The target is the T9SS type A sorting domain-containing protein from Flavobacterium hydrocarbonoxydans.

Target sequence: MTTKDGQVLQTCNTQLTLKSSYEAKLYPNPVQPGQTITVEADFPAEELETLQISIYSLSGKLIKTLKTSTSKTEIALPQATEGSTYLVLLQTANIKKSLKVIVNK

Starting nanobody, numbered sequentially along the chain, as is the target: QVQLVESGGGLVQPGGSLRLSCAASGFTLNNYENYWVRQAPGKGPEWLSHMSAGSDSAKYTDSVKGRFTISRDNAKNTLYLQMNSLKPDDTAVYYCVAFPDGPSGSGYWGQGTQVTVSS

Predicted structure:
Amino acid sequence: MTTKDGQVLQTCNTQLTLKSSYEAKLYPNPVQPGQTITVEADFPAEELETLQISIYSLSGKLIKTLKTSTSKTEIALPQATEGSTYLVLLQTANIKKSLKVIVNK
Amino acid sequence: QVQLVESGGGLVQPGGSLRLSCAASGFTLNNYENYWVRQAPGKGPEWLSHMSAGSDSAKYTDSVKGRFTISRDNAKNTLYLQMNSLKPDDTAVYYCVAFPDGPSGSGYWGQGTQVTVSS
């Protein structure tokens, strides 16, 4: 019984279900240089079949791209890190989501 | 509800200009990192321009420097991309993207607006 009082009932209306089917996250974030991140895509199975994950520098340079069909993908980041921020695009036929990953110095 | 809606795309001749708009609702653009991204058919996305949260500081990729200008009108909660000297290679769907400040959270994307540069 994690909900309390009537407050949770009023905050549990329909808006909380709007985005759950198409959410994405990555971890660890921040990440240590040279370490692997995990990208999770809470996408429908048919969308996962076309999932492409691309990593870009903030200047728009493509760092890495791969295709996957799973909801969890481990990605090794390139060694050339400098305490920088990278942008991660998850793209399917119908879904575009982007994530930010921060690499520690 | 968080939403980004792009508009202003269309067909334009080489050398022409367009101004794209991205209206945000459900959040304040100035509190987010703002980007313009484009994707041409059969190509990967290209992150064109960036405007920092809380600042008018702007950055551009080499392919658009000097031709494109990102700006933000905080009173209208709207991001703009002024595109000048357009080339056929600029043909793409253009998206605005907003990321929360900090390491957490996903970026929000608009639906995109088509820009076609053709004679």

All structures and binding outcomes here are computed predictions, not measurements.

## Trial 1

Summary for the binder swaps Y to F at position 35, D to S at 101 and P to V at 103: a predicted neutral change. Neither the starting design nor this variant settles into a reliable pose, so there are no contacts to compare. The starting design remains the baseline.

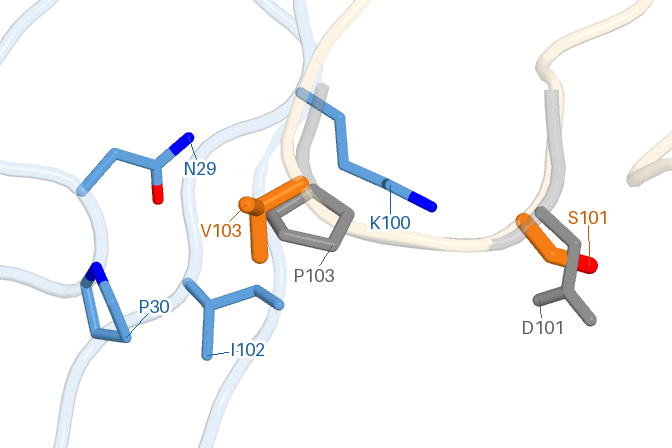
P to V at 103 and D to S at 101 with target N29, P30, K100 and I102; old side chains are gray, new ones orange and target residues blue. Throughout, dashed lines are the polar contacts of just the one model drawn; the text counts only contacts that most of the models share.

## Trial 2

Now, when it comes to G to D at position 102, predicted binding stays where it was. The swap adds a negative charge to the binder's CDR3 loop, but placement on the target remains uncertain. The baseline stands.

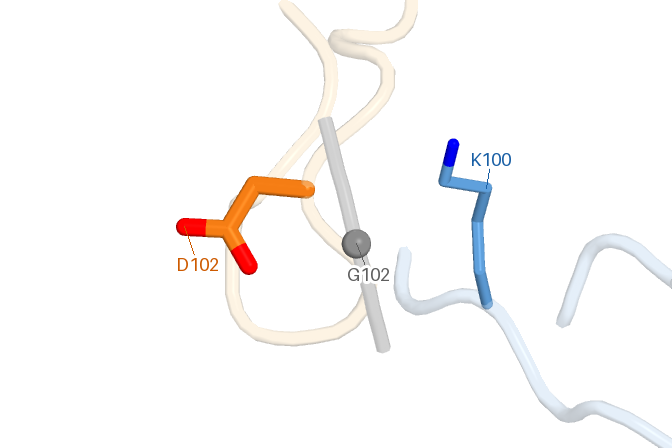
G to D at 102 with target K100.

## Trial 3

If you swap F to H at position 99, G to L at 105 and G to A at 107, predicted binding goes up. A well-defined pose appears. Binder H99 rests against target L87, S98, L99 and K100 and hydrogen-bonds to S98. Binder A107 pairs backbone to backbone with that same serine, while L105 only grazes the target.

Histidine offers a polar ring where phenylalanine has only carbon, and replacing glycines may steady CDR3, though no swap can be credited alone. This becomes the baseline.

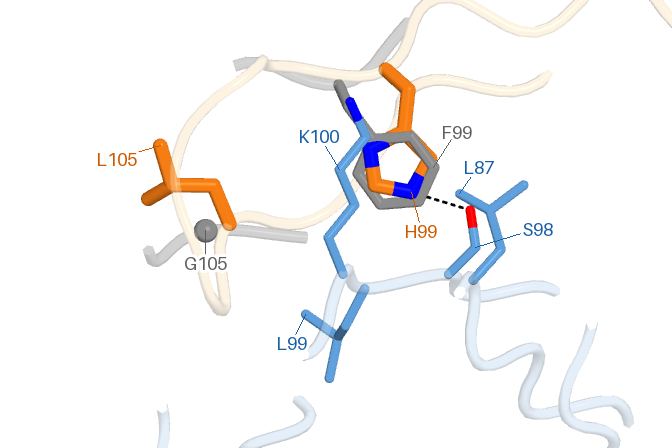
F to H at 99 and G to L at 105 with target L87, S98, L99 and K100.

## Trial 4

After swapping P to K at position 103, S to I at 104, L to F at 105 and S to I at 106, the binder is predicted to hold the target more loosely than the baseline does. The pose becomes uncertain. Binder P103 lies against target N29 and I102 in the baseline, while the other three touch lightly. Losing the proline or crowding CDR3 could be responsible. The swaps are dropped.

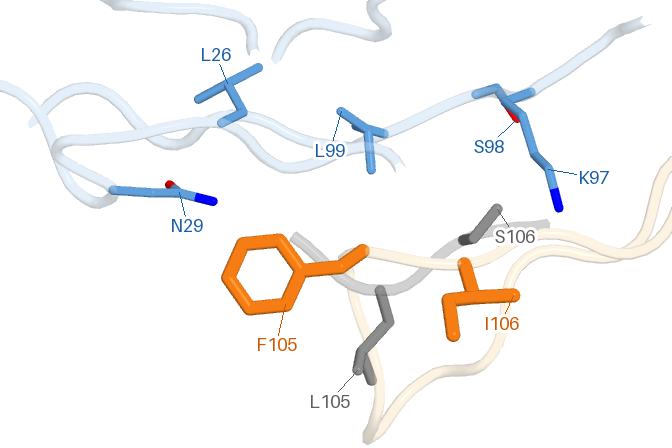
L to F at 105 and S to I at 106 with target L26, N29, K97, S98 and L99.

## Trial 5

In the variant with S to Q at position 106, predicted recognition of the target is intact. The serine skims target K97, S98 and L99, whereas the longer glutamine hydrogen-bonds to target E23. An exposed hydrogen bond often gains little, since water is an equally good partner. The baseline keeps serine.

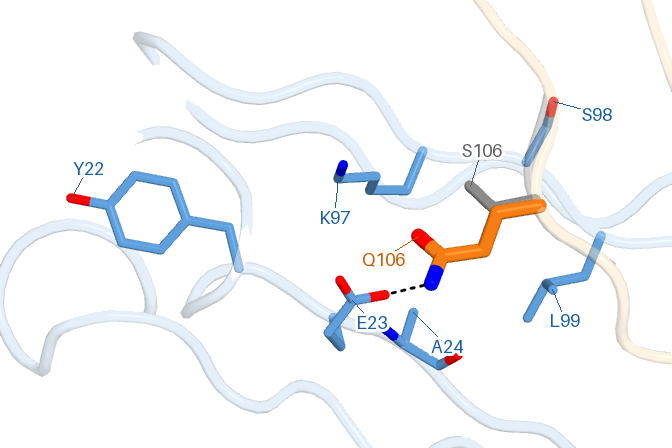
S to Q at 106 with target Y22, E23, A24, K97, S98 and L99.

## Trial 6

Summary for S to L at position 106: a predicted improvement. Where serine makes glancing contact, leucine nestles against target K97 and L99. Lysine's stem is hydrocarbon, so these target residues offer a greasy patch, and covering it probably explains the gain. L106 joins the baseline.

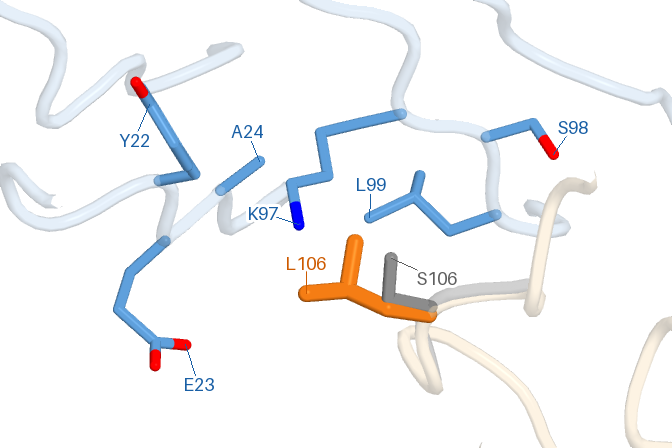
S to L at 106 with target Y22, E23, A24, K97, S98 and L99.

## Trial 7

Now, when it comes to Y to T at position 35, D to Y at 101 and L to V at 106, predicted binding gets much worse. No dependable pose remains. In the baseline, binder Y35 leans on target L87, D101 forms a salt bridge with target K100, and L106 covers its patch. Shortening two side chains and removing a charge puts all of these at risk, so the baseline stays.

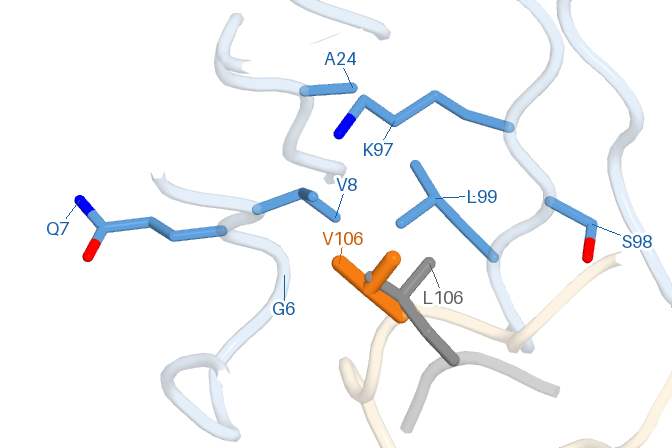
L to V at 106 with target residues including A24, K97, S98 and L99.

## Trial 8

If you swap Y to N at position 32, S to A at 52 and G to D at 102, predicted binding goes up sharply. Yet none of the new side chains touches the target steadily, and of the old residues only G102 brushes target K100.

The contacts shift elsewhere. Binder W47 meets target G60, and P100 and D101 gain backbone hydrogen bonds to target K100, while binder S104 loses its hydrogen bonds to target L26, N29 and K100. The loops may be settling differently, but the contacts do not reveal which swap matters. All three enter the baseline, including the D102 that made no difference in trial 2.

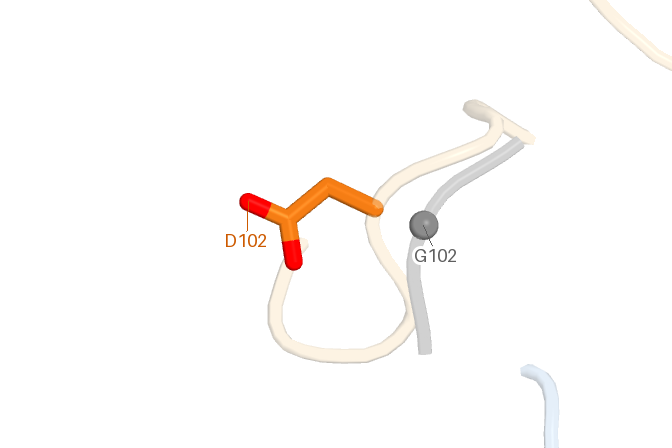
G to D at 102, with no target residue near enough to draw.

## Trial 9

After swapping Y to Q at position 35, P to T at 100 and L to I at 106, the binder is expected to grip far more loosely than the baseline. The model cannot place it reliably. In the baseline, binder Y35 contacts target L58 and L87 and hydrogen-bonds to the L58 backbone, while P100 bonds to target K100. Losing proline's rigidity could disturb CDR3, and isoleucine, branching nearer the backbone, may fit differently from leucine. This set is discarded.

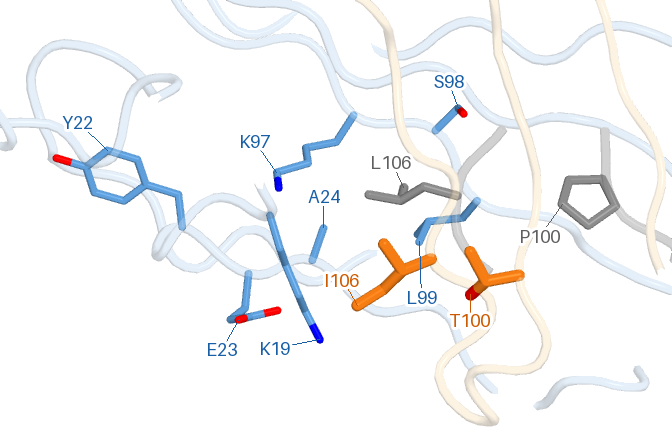
L to I at 106 and P to T at 100 with target residues including E23, A24, K97 and L99.

## Trial 10

In the variant with N to S at position 30, E to D at 33, Y to Q at 35 and A to T at 58, predicted recognition is better. In CDR1, E33 only brushes target L58, but the shorter D33 forms a salt bridge with target K100. Binder Q35 keeps contact with target L87 and gives up tyrosine's hold on L58. Binder positions 30 and 58 make no lasting contact before or after.

Elsewhere, binder K59 gains contact with target L58 and P103 with target N29, while W47 leaves target G60 and D101 loses its backbone bond to target K100. The salt bridge is a plausible, unisolated contributor. Evidently Q35, also present in trial 9, can belong to a good combination. All four swaps enter the baseline.

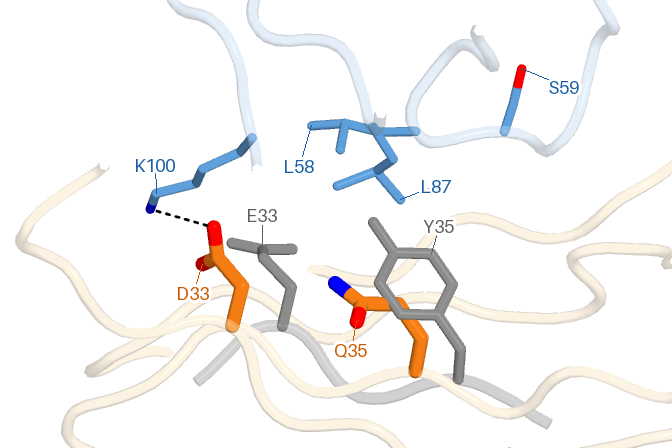
Y to Q at 35 and E to D at 33 with target L58, S59, L87 and K100.

## Trial 11

Summary for H to F at position 99, P to L at 103, L to K at 106 and A to W at 107: a large predicted setback. The defined pose is lost. Phenylalanine cannot make histidine's bond to target S98, lysine brings a like charge toward target K97, and tryptophan may crowd the backbone pairing at binder position 107. Any of these, or the missing proline, could contribute. The baseline is unchanged.

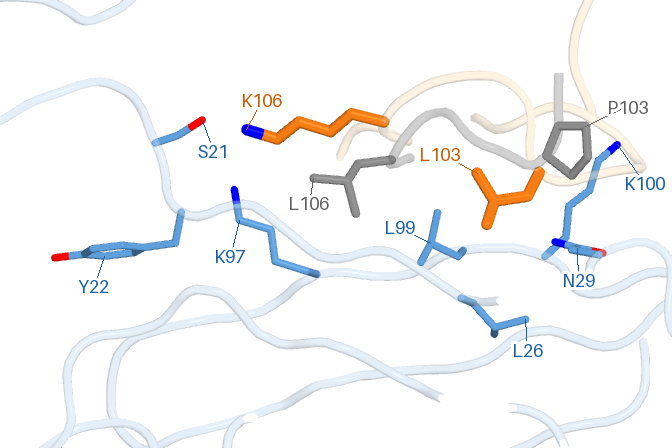
P to L at 103 and L to K at 106, laid onto the baseline pose, with target residues including N29, K97, L99 and K100.

## Trial 12

Now, when it comes to P to D at position 103, predicted binding gets much worse. Proline sits against target N29 and I102, whereas aspartate finds no steady partner. A charged group is a poor match for isoleucine, and the loop also loses a rigid link. This lone swap suggests that proline's packing, shape or both matter, and P103 stays.

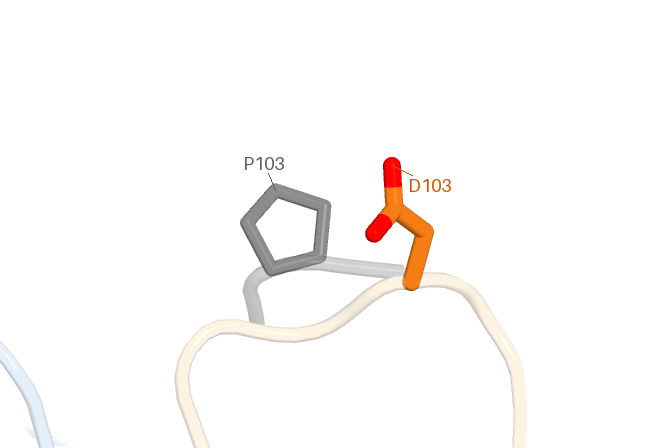
P to D at 103, with the old binder laid onto the new pose and no target residue near enough to draw.

## Trial 13

If you swap H to P at position 99, L to G at 105 and L to S at 106, predicted binding drops steeply. The binder has no clear placement. Proline cannot reproduce histidine's side-chain hydrogen bonding, and glycine may loosen CDR3. Serine undoes trial 6, removing a leucine that now contacts target E23, A24, K97 and L99. None is kept.

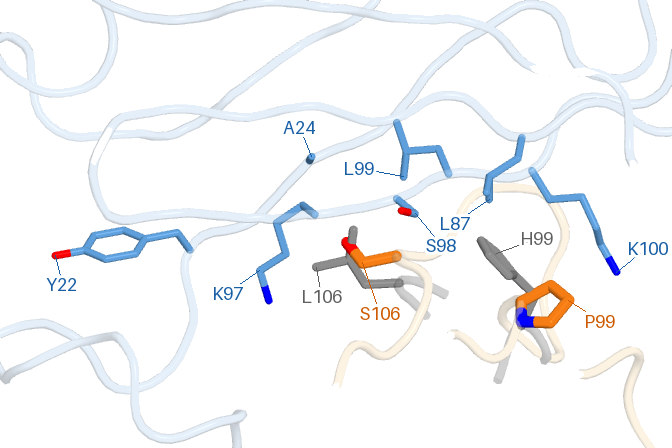
L to S at 106 and H to P at 99 with target residues including L87, K97, S98 and L99.

## Trial 14

After swapping L to F at position 106, the binder is predicted to hold on far more loosely than the baseline. Phenylalanine touches the same target residues, E23, A24, K97 and L99, but binder framework residue W109 loses its packing against target S98. The larger, flat ring may displace the neighboring chain, so being hydrophobic seems insufficient here. Leucine stays.

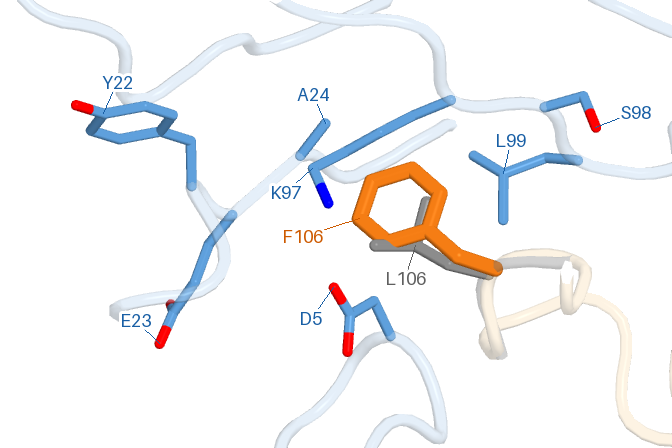
L to F at 106 with target residues including E23, A24, K97 and L99.

## Trial 15

In the variant with Q to G at position 35, P to I at 100 and D to Y at 101, predicted recognition is much poorer. Glycine loses the contact with target L87, and the pose shifts, although binder I100 and Y101 both make backbone hydrogen bonds to target K100.

Binder D33 loses its salt bridge, Q39 its hydrogen bond to target Q91, and P45 trades target L89 for Y56. New contacts from binder Y95 to target K96 and binder Y108 to target K97 apparently fail to compensate. The baseline holds.

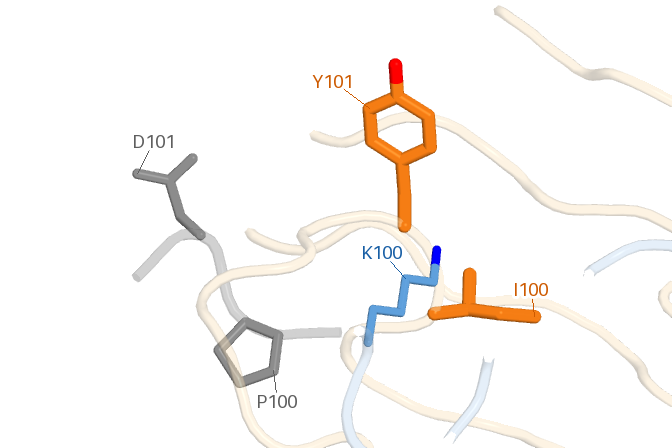
P to I at 100 and D to Y at 101 with target K100, the old binder laid onto the new pose.

## Trial 16

Summary for H to F at position 99, L to G at 105 and L to S at 106: a large predicted setback. As in trial 13, no trustworthy pose emerges. Offering an aromatic ring instead of proline at binder position 99 does not rescue a loop stripped of both leucines. The baseline is retained.

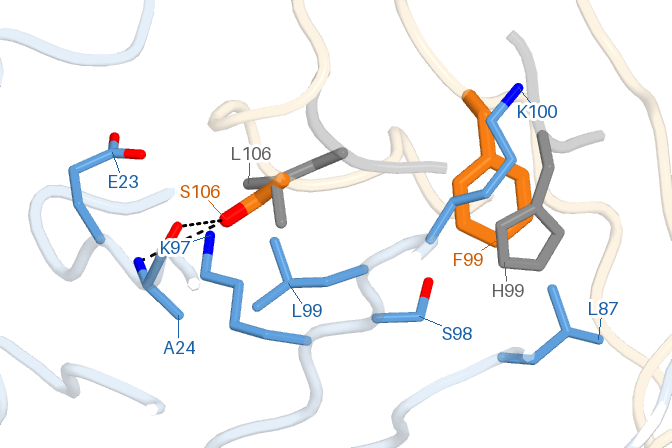
H to F at 99 and L to S at 106 with target residues including L87, K97, S98 and L99.

## Trial 17

Now, when it comes to D to E at position 33, Q to Y at 35, H to F at 99 and L to S at 106, predicted binding gets much worse. Binder E33 rests on target L58 instead of pairing with K100, and Y35 regains its contacts with L58. Binder F99 keeps histidine's packing partners but lacks the hydrogen bond to target S98, and S106 merely skims the patch leucine covers.

Binder W47 returns to target G60, K59 leaves target L58, and P103 moves from target N29 toward K100. The losses at positions 33, 99 and 106 probably outweigh the recovered contacts, and the swaps are dropped.

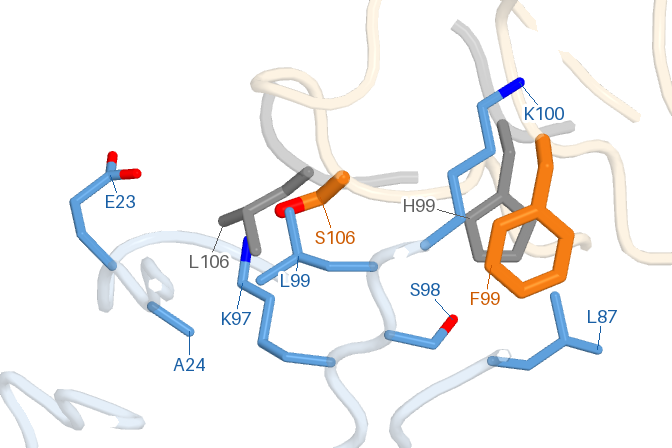
H to F at 99 and L to S at 106 with target residues including E23, A24, L87, S98 and K100.

## Trial 18

If you swap D to S at position 33, P to I at 100, S to D at 104 and L to V at 106, predicted binding falls sharply. The pose becomes unreliable. Binder S33 cannot form the salt bridge to target K100, and valine has less reach than leucine. Replacing P100 or adding charge at 104, which lightly touches target L99, may also contribute. The baseline stays.

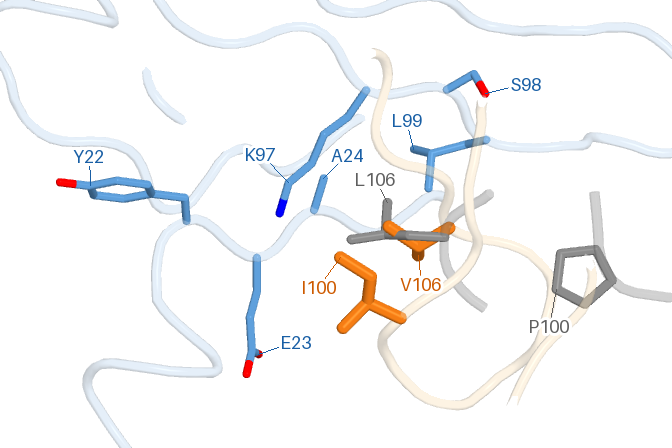
L to V at 106 and P to I at 100 with target residues including E23, A24, K97 and L99.

## What the predictions favor

The best design is the trial 10 variant, which also carries the swaps from trials 3, 6 and 8. It has a confidently modelled interface and far better predicted binding than the start.

Final sequence: QVQLVESGGGLVQPGGSLRLSCAASGFTLSNNDNQWVRQAPGKGPEWLSHMAAGSDSTKYTDSVKGRFTISRDNAKNTLYLQMNSLKPDDTAVYYCVAHPDDPSLLAYWGQGTQVTVSS

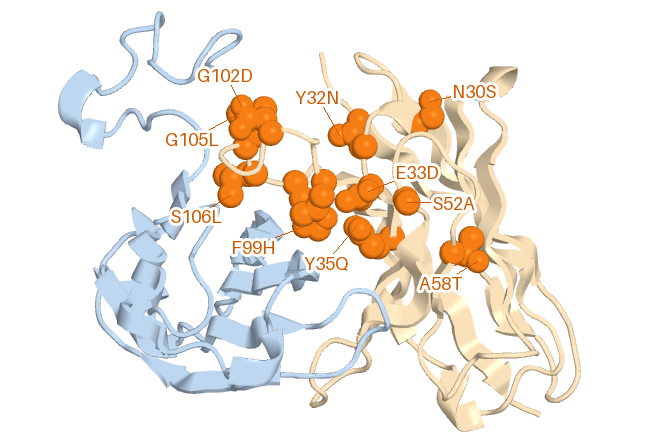
The final complex, with the target pale blue, the binder pale orange and side chains that differ from the start as orange spheres.

The predictions favor a CDR3 lying along the target strand from K96 to K100. The best-supported choices are leucine at binder position 106, covering target E23, A24, K97 and L99, and proline at 103, against target N29 and I102. Evidence from combined swaps also favors a hydrogen-bonding ring at 99 and a small alanine at 107, both engaging target S98, plus P100 and the short, acidic D33 engaging target K100.

Around this core, binder Q35 meets target L87, and CDR2 residues H50 and K59 cover target L58. The framework contributes too: binder W47 and W109 contact target S98, P45 meets target L89, Q39 bonds to target Q91 and Y95 lies against target K96. Binder N32, A52 and D102 are worth keeping together despite making no steady contact.

The predictions argue against aspartate at 103 and phenylalanine at 106, and show no gain from glutamine over serine at 106. Less directly, they discourage combinations that shrink L106, replace H99 or P100, or give up the salt bridge to target K100.